# Designing a minibinder for a LexA family protein

This site on a LexA family protein from Bacillota poses a mixed chemical problem. Greasy side chains lie beside acidic ones and exposed backbone, so a binder must cover nonpolar surface while finding partners for the polar groups it takes out of water.

Target sequence: MNEFTLTADFGMTASDDGFIQYGIHPGDTIMFKKSEDFPVNGSIVAVIIDDGPITLKRISFYGDSLDCYLEGGSSRVAPIFISHAEYGRLKVLGVAVSVIHSLAPAEE

Starting minibinder, 82 residues: MSEEVEAILRLLRDGSASPDEVIREMRRVLDRAERGERLSRSTAEELADQLRFKAMRWANSGRLSEEHAEAIRDILRRLQRQ

The predicted pose of the binder on its target:
């Protein structure tokens, strides 16, 4: 087996199926790099909104706007629209760079 | 044009870059592209993505004025037209 090197700054466990379409299953560990690097549109980010809990969102930008949408990955979770004037509500902690798939069953 | 694009991308990654500095350099590159060889779609999209994310980081730290936001929106429109 070749040696595997993973470069990331922190990890989070996926707690639901909101991002299964991106290959992230409940119980998986999502690895992040801190957001000083340039993420692309559609990146999955670890973010705090309004001093709430750390949450996983897909960030997207549109057109010539500085505004963004934060999506939970599932149609059950309404997208959050954030105008650029409201970016003070956001703390982007990092951008997802890899997923370590769990072989153990996800907790209920 | 490639070297100028790489310089702007390095500037966008620079944690100390100011909005004024980035806006000035983006305008310079766009002015040249509009007079001559236009940016490729992929290059324009990459610059737009990086500029939007940088603007978010400036806004989070209180360094993005409405004048800066207006200038950046204009730059984004010009990038879309490339």
């Amino acid at each position: 087996m070749n040696e595997f090197t993973l470069t990331a700054d922190f990890g989070m466990t996926a707690s639901d199926d909101g991002f299964i379409q991106y290959g992230i299953h409940p119980g998986d560990t999502i690895m992040f790099k801190k957001s000083e690097d340039f993420p692309v549109n559609g990146s999955i980010v670890a973010v705090i909104i309004d001093d709430g809990p750390i949450t996983l969102k897909r960030i997207s930008f549109y057109g010539d706007s500085l505004d963004c949408y934060l999506e939970g990955g599932s149609s059950r979770v309404a997208p959050i629209f954030i105008s650029h004037a409201e970016y003070g509500r956001l703390k982007v902690l990092g951008v997802a760079v890899s997923v370590i798939h769990s072989l153990a069953p996800a907790e209920e | 044009m490639s070297e100028e694009v790489e310089a702007i991308l390095r500037l966008l990654r620079d944690g100390s870059a100011s909005p004024d500095e980035v806006i000035r350099e983006m305008r310079r590159v766009l002015d040249r592209a509009e007079r001559g060889e236009r940016l490729s779609r992929s290059t324009a999209e990459e610059l737009a993505d990086q500029l939007r994310f940088k603007a978010m980081r400036w806004a989070n730290s209180g360094r993005l004025s409405e004048e800066h936001a207006e200038a950046i929106r204009d730059i984004l429109r010009r990038l879309q037209r490339q």

The binder meets the target through helices 3 and 4. Each round mutates the working design, the best so far, and is judged against it. Residues belong to the binder unless marked as the target's. All structures and effects on binding here are computed, not measured.

## Round 1: N60G+R77E

Q: Is predicted binding increased, decreased or unchanged by N60G+R77E?

A: Decreased. N60 on helix 3 hydrogen-bonds to the backbone of target Y87 and L90, and R77 on helix 4 forms a salt bridge with target D64. The mutant cannot be placed reliably. Losing the amide, facing an acid with another acid, or both could be responsible.

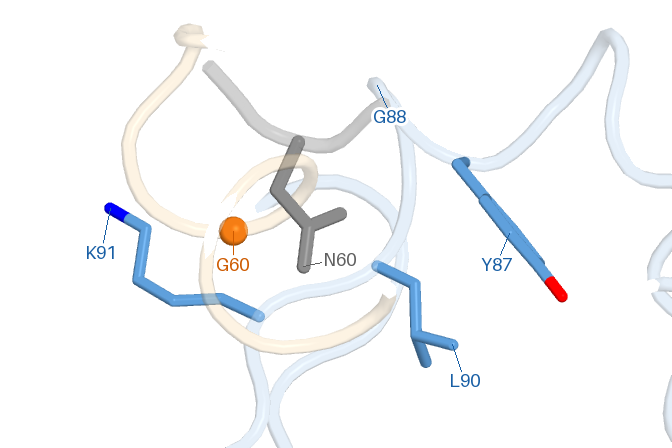
N60G near target Y87, G88, L90 and K91, with the old side chain gray, the new residue orange and the target's residues blue. Throughout, dashed lines are the polar contacts of just the one model drawn; some don't hold up in repeat predictions, and the text doesn't count them.

## Round 2: R13G+L76M

Q: Is modelled binding gained or reduced with R13G+L76M?

A: Reduced. R13 has no steady partner, while L76 on helix 4 rests against target D64. The mutant's position is uncertain, so its contacts offer no explanation. Glycine may loosen helix 1, or methionine may fit less well.

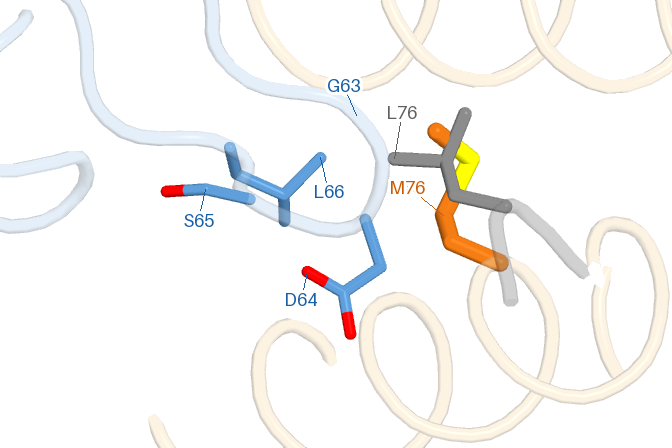
L76M beside target G63, D64, S65 and L66.

## Round 3: Q50E+M56V

Q: Briefly: Q50E+M56V and predicted binding?

A: Impairs it greatly. On helix 3, Q50 only grazes target P39, but M56 lies against target I59, F61 and Y87. No dependable complex emerges. Valine may underfill that hydrophobic patch, and glutamate adds charge near an acidic stretch of the target.

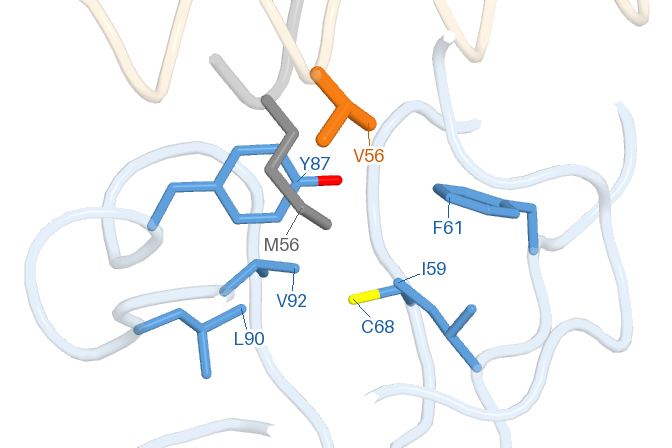
M56V among target I59, F61, Y87 and L90.

## Round 4: Q50Y+R77H

Q: Would you classify predicted binding with Q50Y+R77H as increased, decreased or unchanged?

A: About unchanged, so the starting design stays. Y50 trades a glancing touch on target P39 for contact with target F38. H77 replaces the salt bridge to target D64 with a hydrogen bond. A polar partner may suffice there, or the mutations may offset each other.

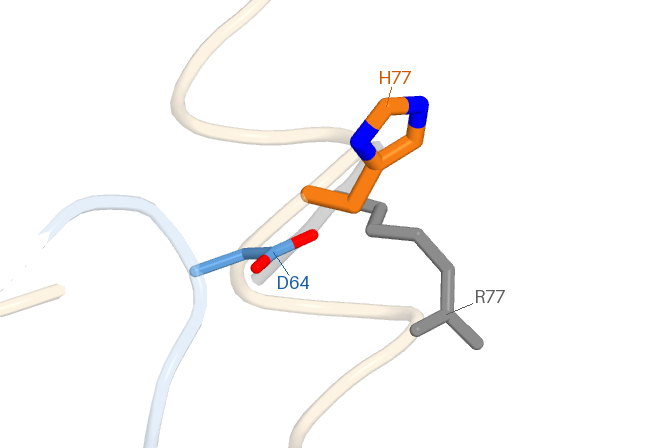
R77H beside target D64.

## Round 5: R52H+N60H

Q: Is binding expected to be gained or reduced with R52H+N60H?

A: Greatly reduced. R52 on helix 3 lies along target F61 and hydrogen-bonds to the backbone of target G63, while N60 bonds to the backbone of target Y87 and L90. The mutant has no trustworthy placement. Histidine may lack arginine's reach at 52, but neither mutation is tested alone.

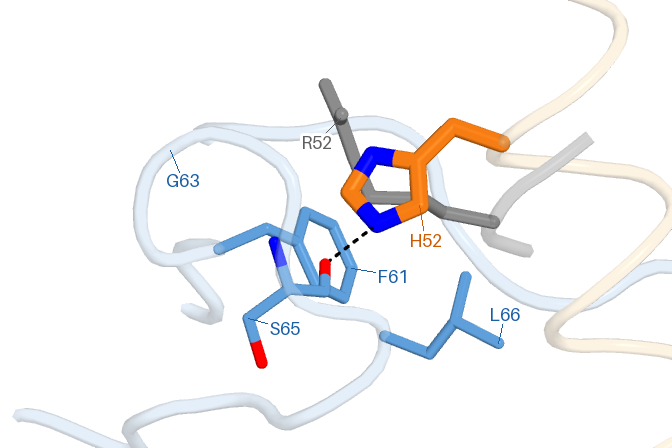
R52H near target F61, G63, S65 and L66.

## Round 6: E46D+F53L

Q: In brief, what does E46D+F53L do to computed binding?

A: Impairs it severely. On helix 3, E46 makes no steady contact, whereas F53 covers target S35 and P39. Losing the broad aromatic ring is the likelier cause, though there is no reliable mutant complex to inspect.

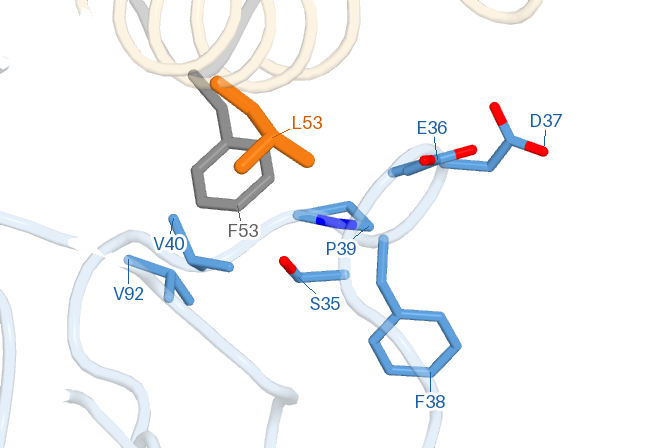
F53L near target S35, F38, P39 and V40.

## Round 7: F53L+A55E

Q: Does F53L+A55E leave predicted binding increased, decreased or unchanged?

A: Sharply decreased. The ring against target S35 and P39 is again removed, and the small A55, which touches target L66, becomes charged. The binder's placement is unresolved. Both rounds containing F53L fare badly, casting suspicion on it, but a carboxylate against leucine could also be costly.

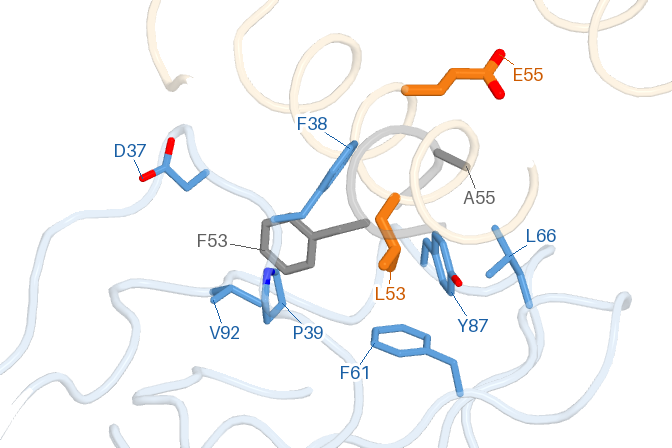
F53L+A55E near target P39, F61, L66 and Y87.

## Round 8: M56I+A59G

Q: Is predicted binding gained or reduced with M56I+A59G?

A: Gained, by a wide margin, and this becomes the working design. I56 keeps target F61 and Y87 and exchanges target I59 for target L90. A59 sat against target Y87, which G59 only brushes.

Elsewhere, D49 gains contact with target V40 and a backbone hydrogen bond to target N41, Q80 bonds to the backbone of target G63, and R73 eases off target L66. A branched side chain with a smaller neighbour may let helix 3 seat better, though neither mutation can take sole credit.

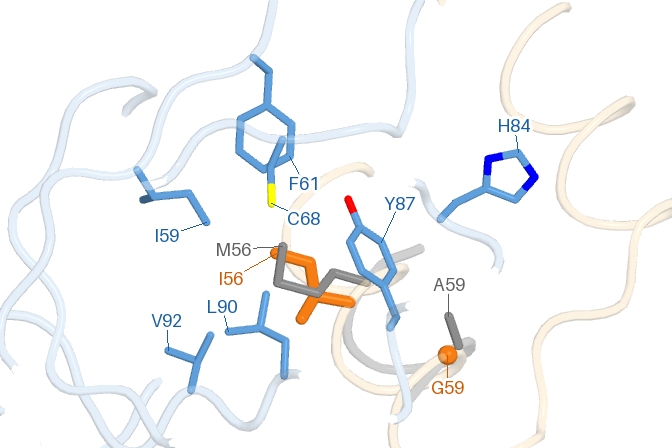
M56I+A59G among target I59, F61, Y87 and L90.

## Round 9: R52E+I72F

Q: Briefly: R52E+I72F and modelled binding?

A: Impairs it greatly. E52 still touches target F61, and F72 on helix 4 still touches target L66, but both 52 and Q80 lose their hydrogen bonds to the backbone of target G63. Glutamate cannot donate such a bond as arginine does, and the larger ring may add crowding.

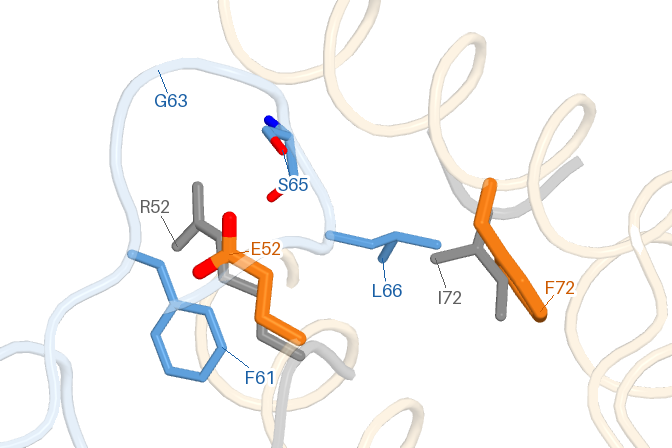
R52E+I72F near target F61, G63, S65 and L66.

## Round 10: R57Y+A69S

Q: Is computed binding increased, decreased or unchanged by R57Y+A69S?

A: Essentially unchanged, and neither mutation is kept. R57 on helix 3 hydrogen-bonds to target S35, whereas Y57 merely skims target E36 and V92. On helix 4, S69 keeps alanine's contact with target H84 and adds a hydrogen bond. The loss and gain may cancel.

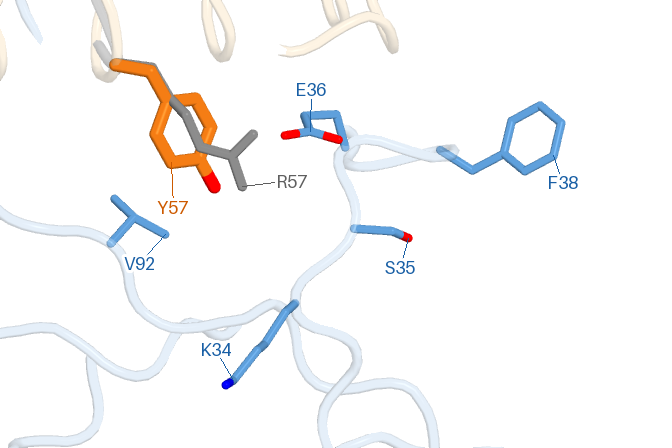
R57Y near target S35, E36 and V92.

## Round 11: Q50S+N60H+Q80R

Q: Is modelled binding gained or reduced with Q50S+N60H+Q80R?

A: Gained, greatly, and all three mutations join the working design. S50, like glutamine, hardly reaches target P39. H60 bonds to the backbone of target G88 and L90, in place of target Y87 and L90, and also rests against that leucine. R80 gives up the bond to target G63 for a salt bridge with target D64, and F53 swaps target I59 for target S35.

The added ring and charge pair are plausible contributors. Since N60H also appears in round 5, that loss now points toward R52H, although the surrounding sequence differs.

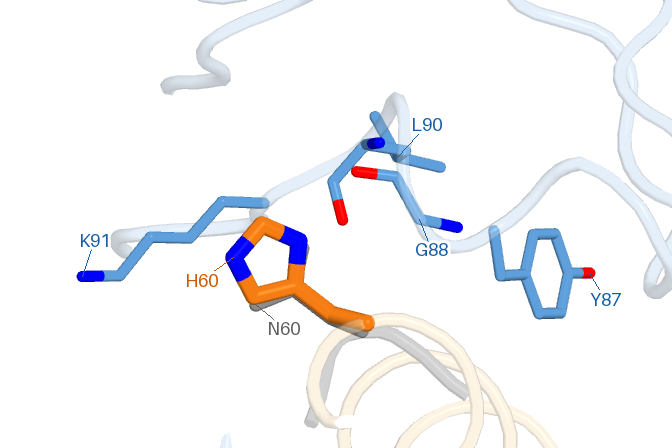
N60H beside target Y87, G88, L90 and K91.

## Round 12: L76I+R80Y

Q: In short, how does L76I+R80Y affect predicted binding?

A: Impairs it. I76 retains leucine's contact with target D64, but Y80 loses the salt bridge and lies against target G63. New interactions, including a salt bridge from R57 to target E36, apparently do not compensate.

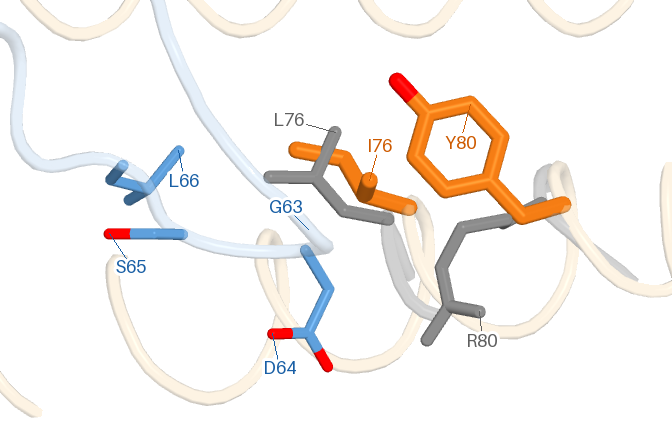
L76I+R80Y beside target G63, D64, S65 and L66.

## Round 13: I56L+R80Q

Q: Would you classify modelled binding with I56L+R80Q as increased, decreased or unchanged?

A: Greatly decreased. L56 keeps target Y87, L90 and V92 but loses target F61. Q80 trades the salt bridge with target D64 for the earlier bond to target G63. F53 and R57 also lose target S35. Side-chain shape at 56 may matter, but its effect cannot be separated from the lost charge.

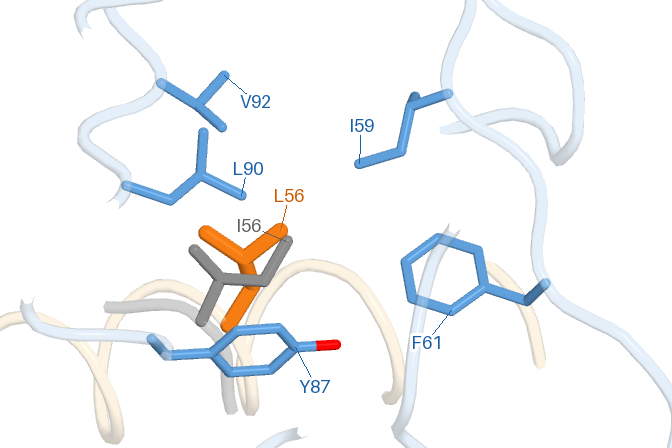
I56L among target F61, Y87, L90 and V92.

## Round 14: G59R+R73L+R80E

Q: Is computed binding gained or reduced with G59R+R73L+R80E?

A: Heavily reduced. G59 lies just within reach of target Y87 and G88, R73 lightly touches target D64, L66 and H84, and R80 pairs with target D64. The mutant finds no convincing arrangement. Arginine may be too bulky at 59, and E80 probably repels the aspartate.

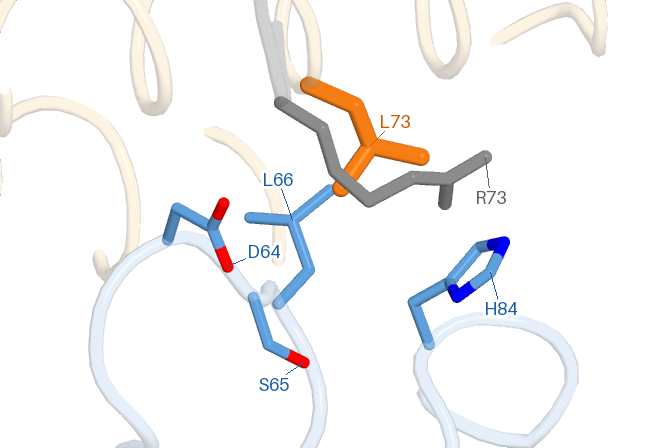
R73L near target D64, S65, L66 and H84.

## Round 15: R57L+L64V+A69I

Q: Briefly: R57L+L64V+A69I and expected binding?

A: Impairs it severely. L57 cannot keep arginine's hydrogen bond to target S35, and the loop residue V64 loses leucine's faint contacts with target L66 and H84. I69 keeps target H84 and adds target L66, while I56 loses target V92. Bulk at 69 may shift the binder, compounding the lost bond.

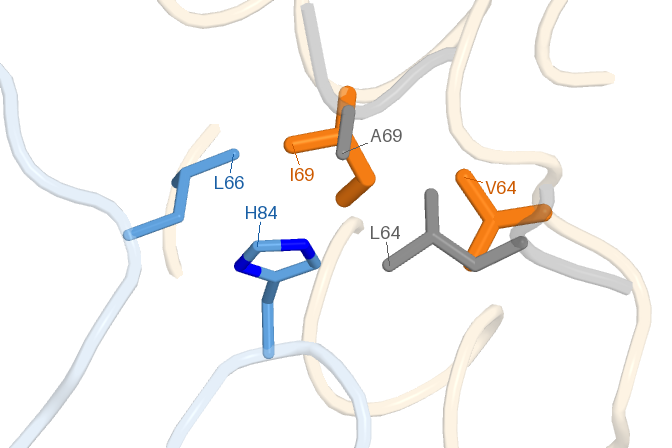
A69I+L64V near target L66 and H84.

## Round 16: R13K+E66L+R77K

Q: Does R13K+E66L+R77K leave predicted binding increased, decreased or unchanged?

A: Decreased. K13 meets target F38, where arginine only grazed target E36 and D37. The binder's L66 loses glutamate's hydrogen bond to target H84, and K77 touches target D64 without the salt bridge. Those polar losses on helix 4 plausibly outweigh the new contact.

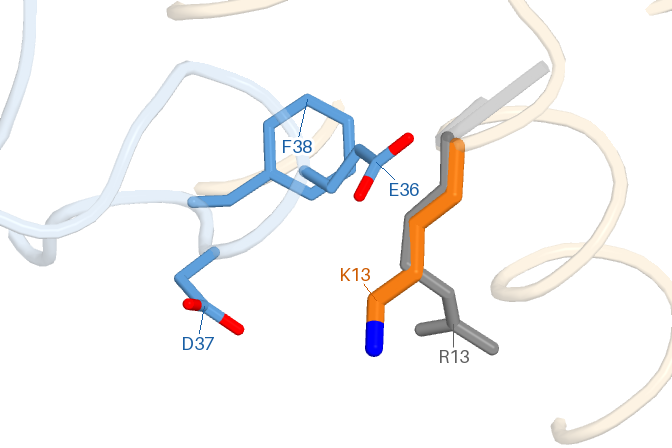
R13K near target E36, D37 and F38.

## Round 17: A69I+R73F

Q: Is predicted binding gained or reduced with A69I+R73F?

A: Greatly reduced. I69 still meets target H84, and F73 presses on target S65, L66 and H84, where arginine made only light contact. However, E66 loses its bond to target H84, A55 loses target L66, and I56 loses target V92. Extra bulk on helix 4 seems to displace more useful contacts.

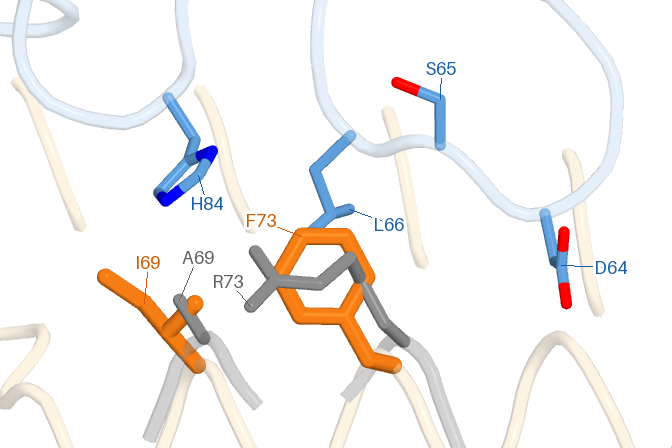
A69I+R73F near target D64, S65, L66 and H84.

## Round 18: A55L+H60D+R77N

Q: In brief, what does A55L+H60D+R77N do to modelled binding?

A: Impairs it greatly. A55 touches target L66, H60 bonds to the backbone of target G88 and L90, and R77 pairs with target D64. With no credible mutant complex, the causes are conjecture: leucine may crowd, aspartate cannot donate hydrogen bonds, and asparagine lacks the charge.

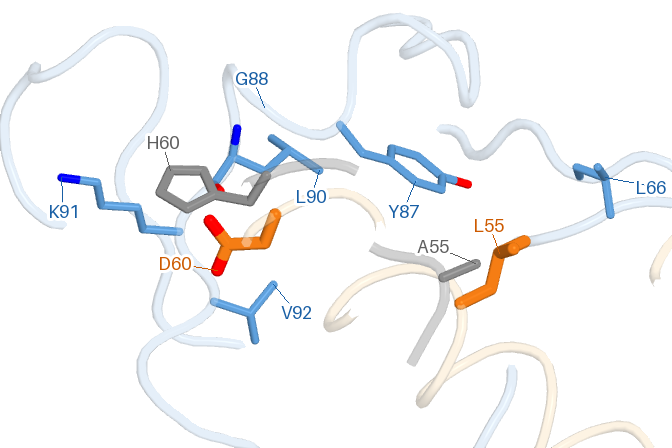
A55L+H60D near target L66, Y87, G88 and L90.

## The resulting design

The best design overall comes from round 11 and carries Q50S+M56I+A59G+N60H+Q80R. It is predicted to bind far better than the start, with a confidently modelled interface.

Final sequence: MSEEVEAILRLLRDGSASPDEVIREMRRVLDRAERGERLSRSTAEELADSLRFKAIRWGHSGRLSEEHAEAIRDILRRLRRQ

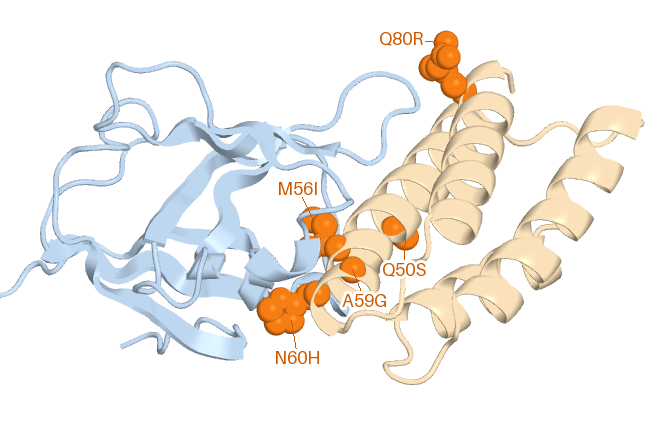
The final complex, with the target pale blue, the binder pale orange and side chains that differ from the start as orange spheres.

## What this target wants

The predictions favor a closely fitted hydrophobic centre on helix 3: aromatic F53 against target P39, V40 and F61, and branched I56 against target F61, Y87, L90 and V92, with small residues at 55 and 59. On helix 4, I72 covers target L66 and L76 rests against target D64.

Around this centre they favor hydrogen bonds to the target's backbone from D49, R52 and H60, a bond from E66 to target H84, and arginines at 77 and 80 facing target D64. Position 50 appears more tolerant.

Because mutations come in groups, the cautions are inferences. The predictions argue against acids at 52, 60, 77 or 80, leucine at 53, valine or leucine at 56, bulky residues at 55, 59 or 69, and a hydrophobic replacement for R73.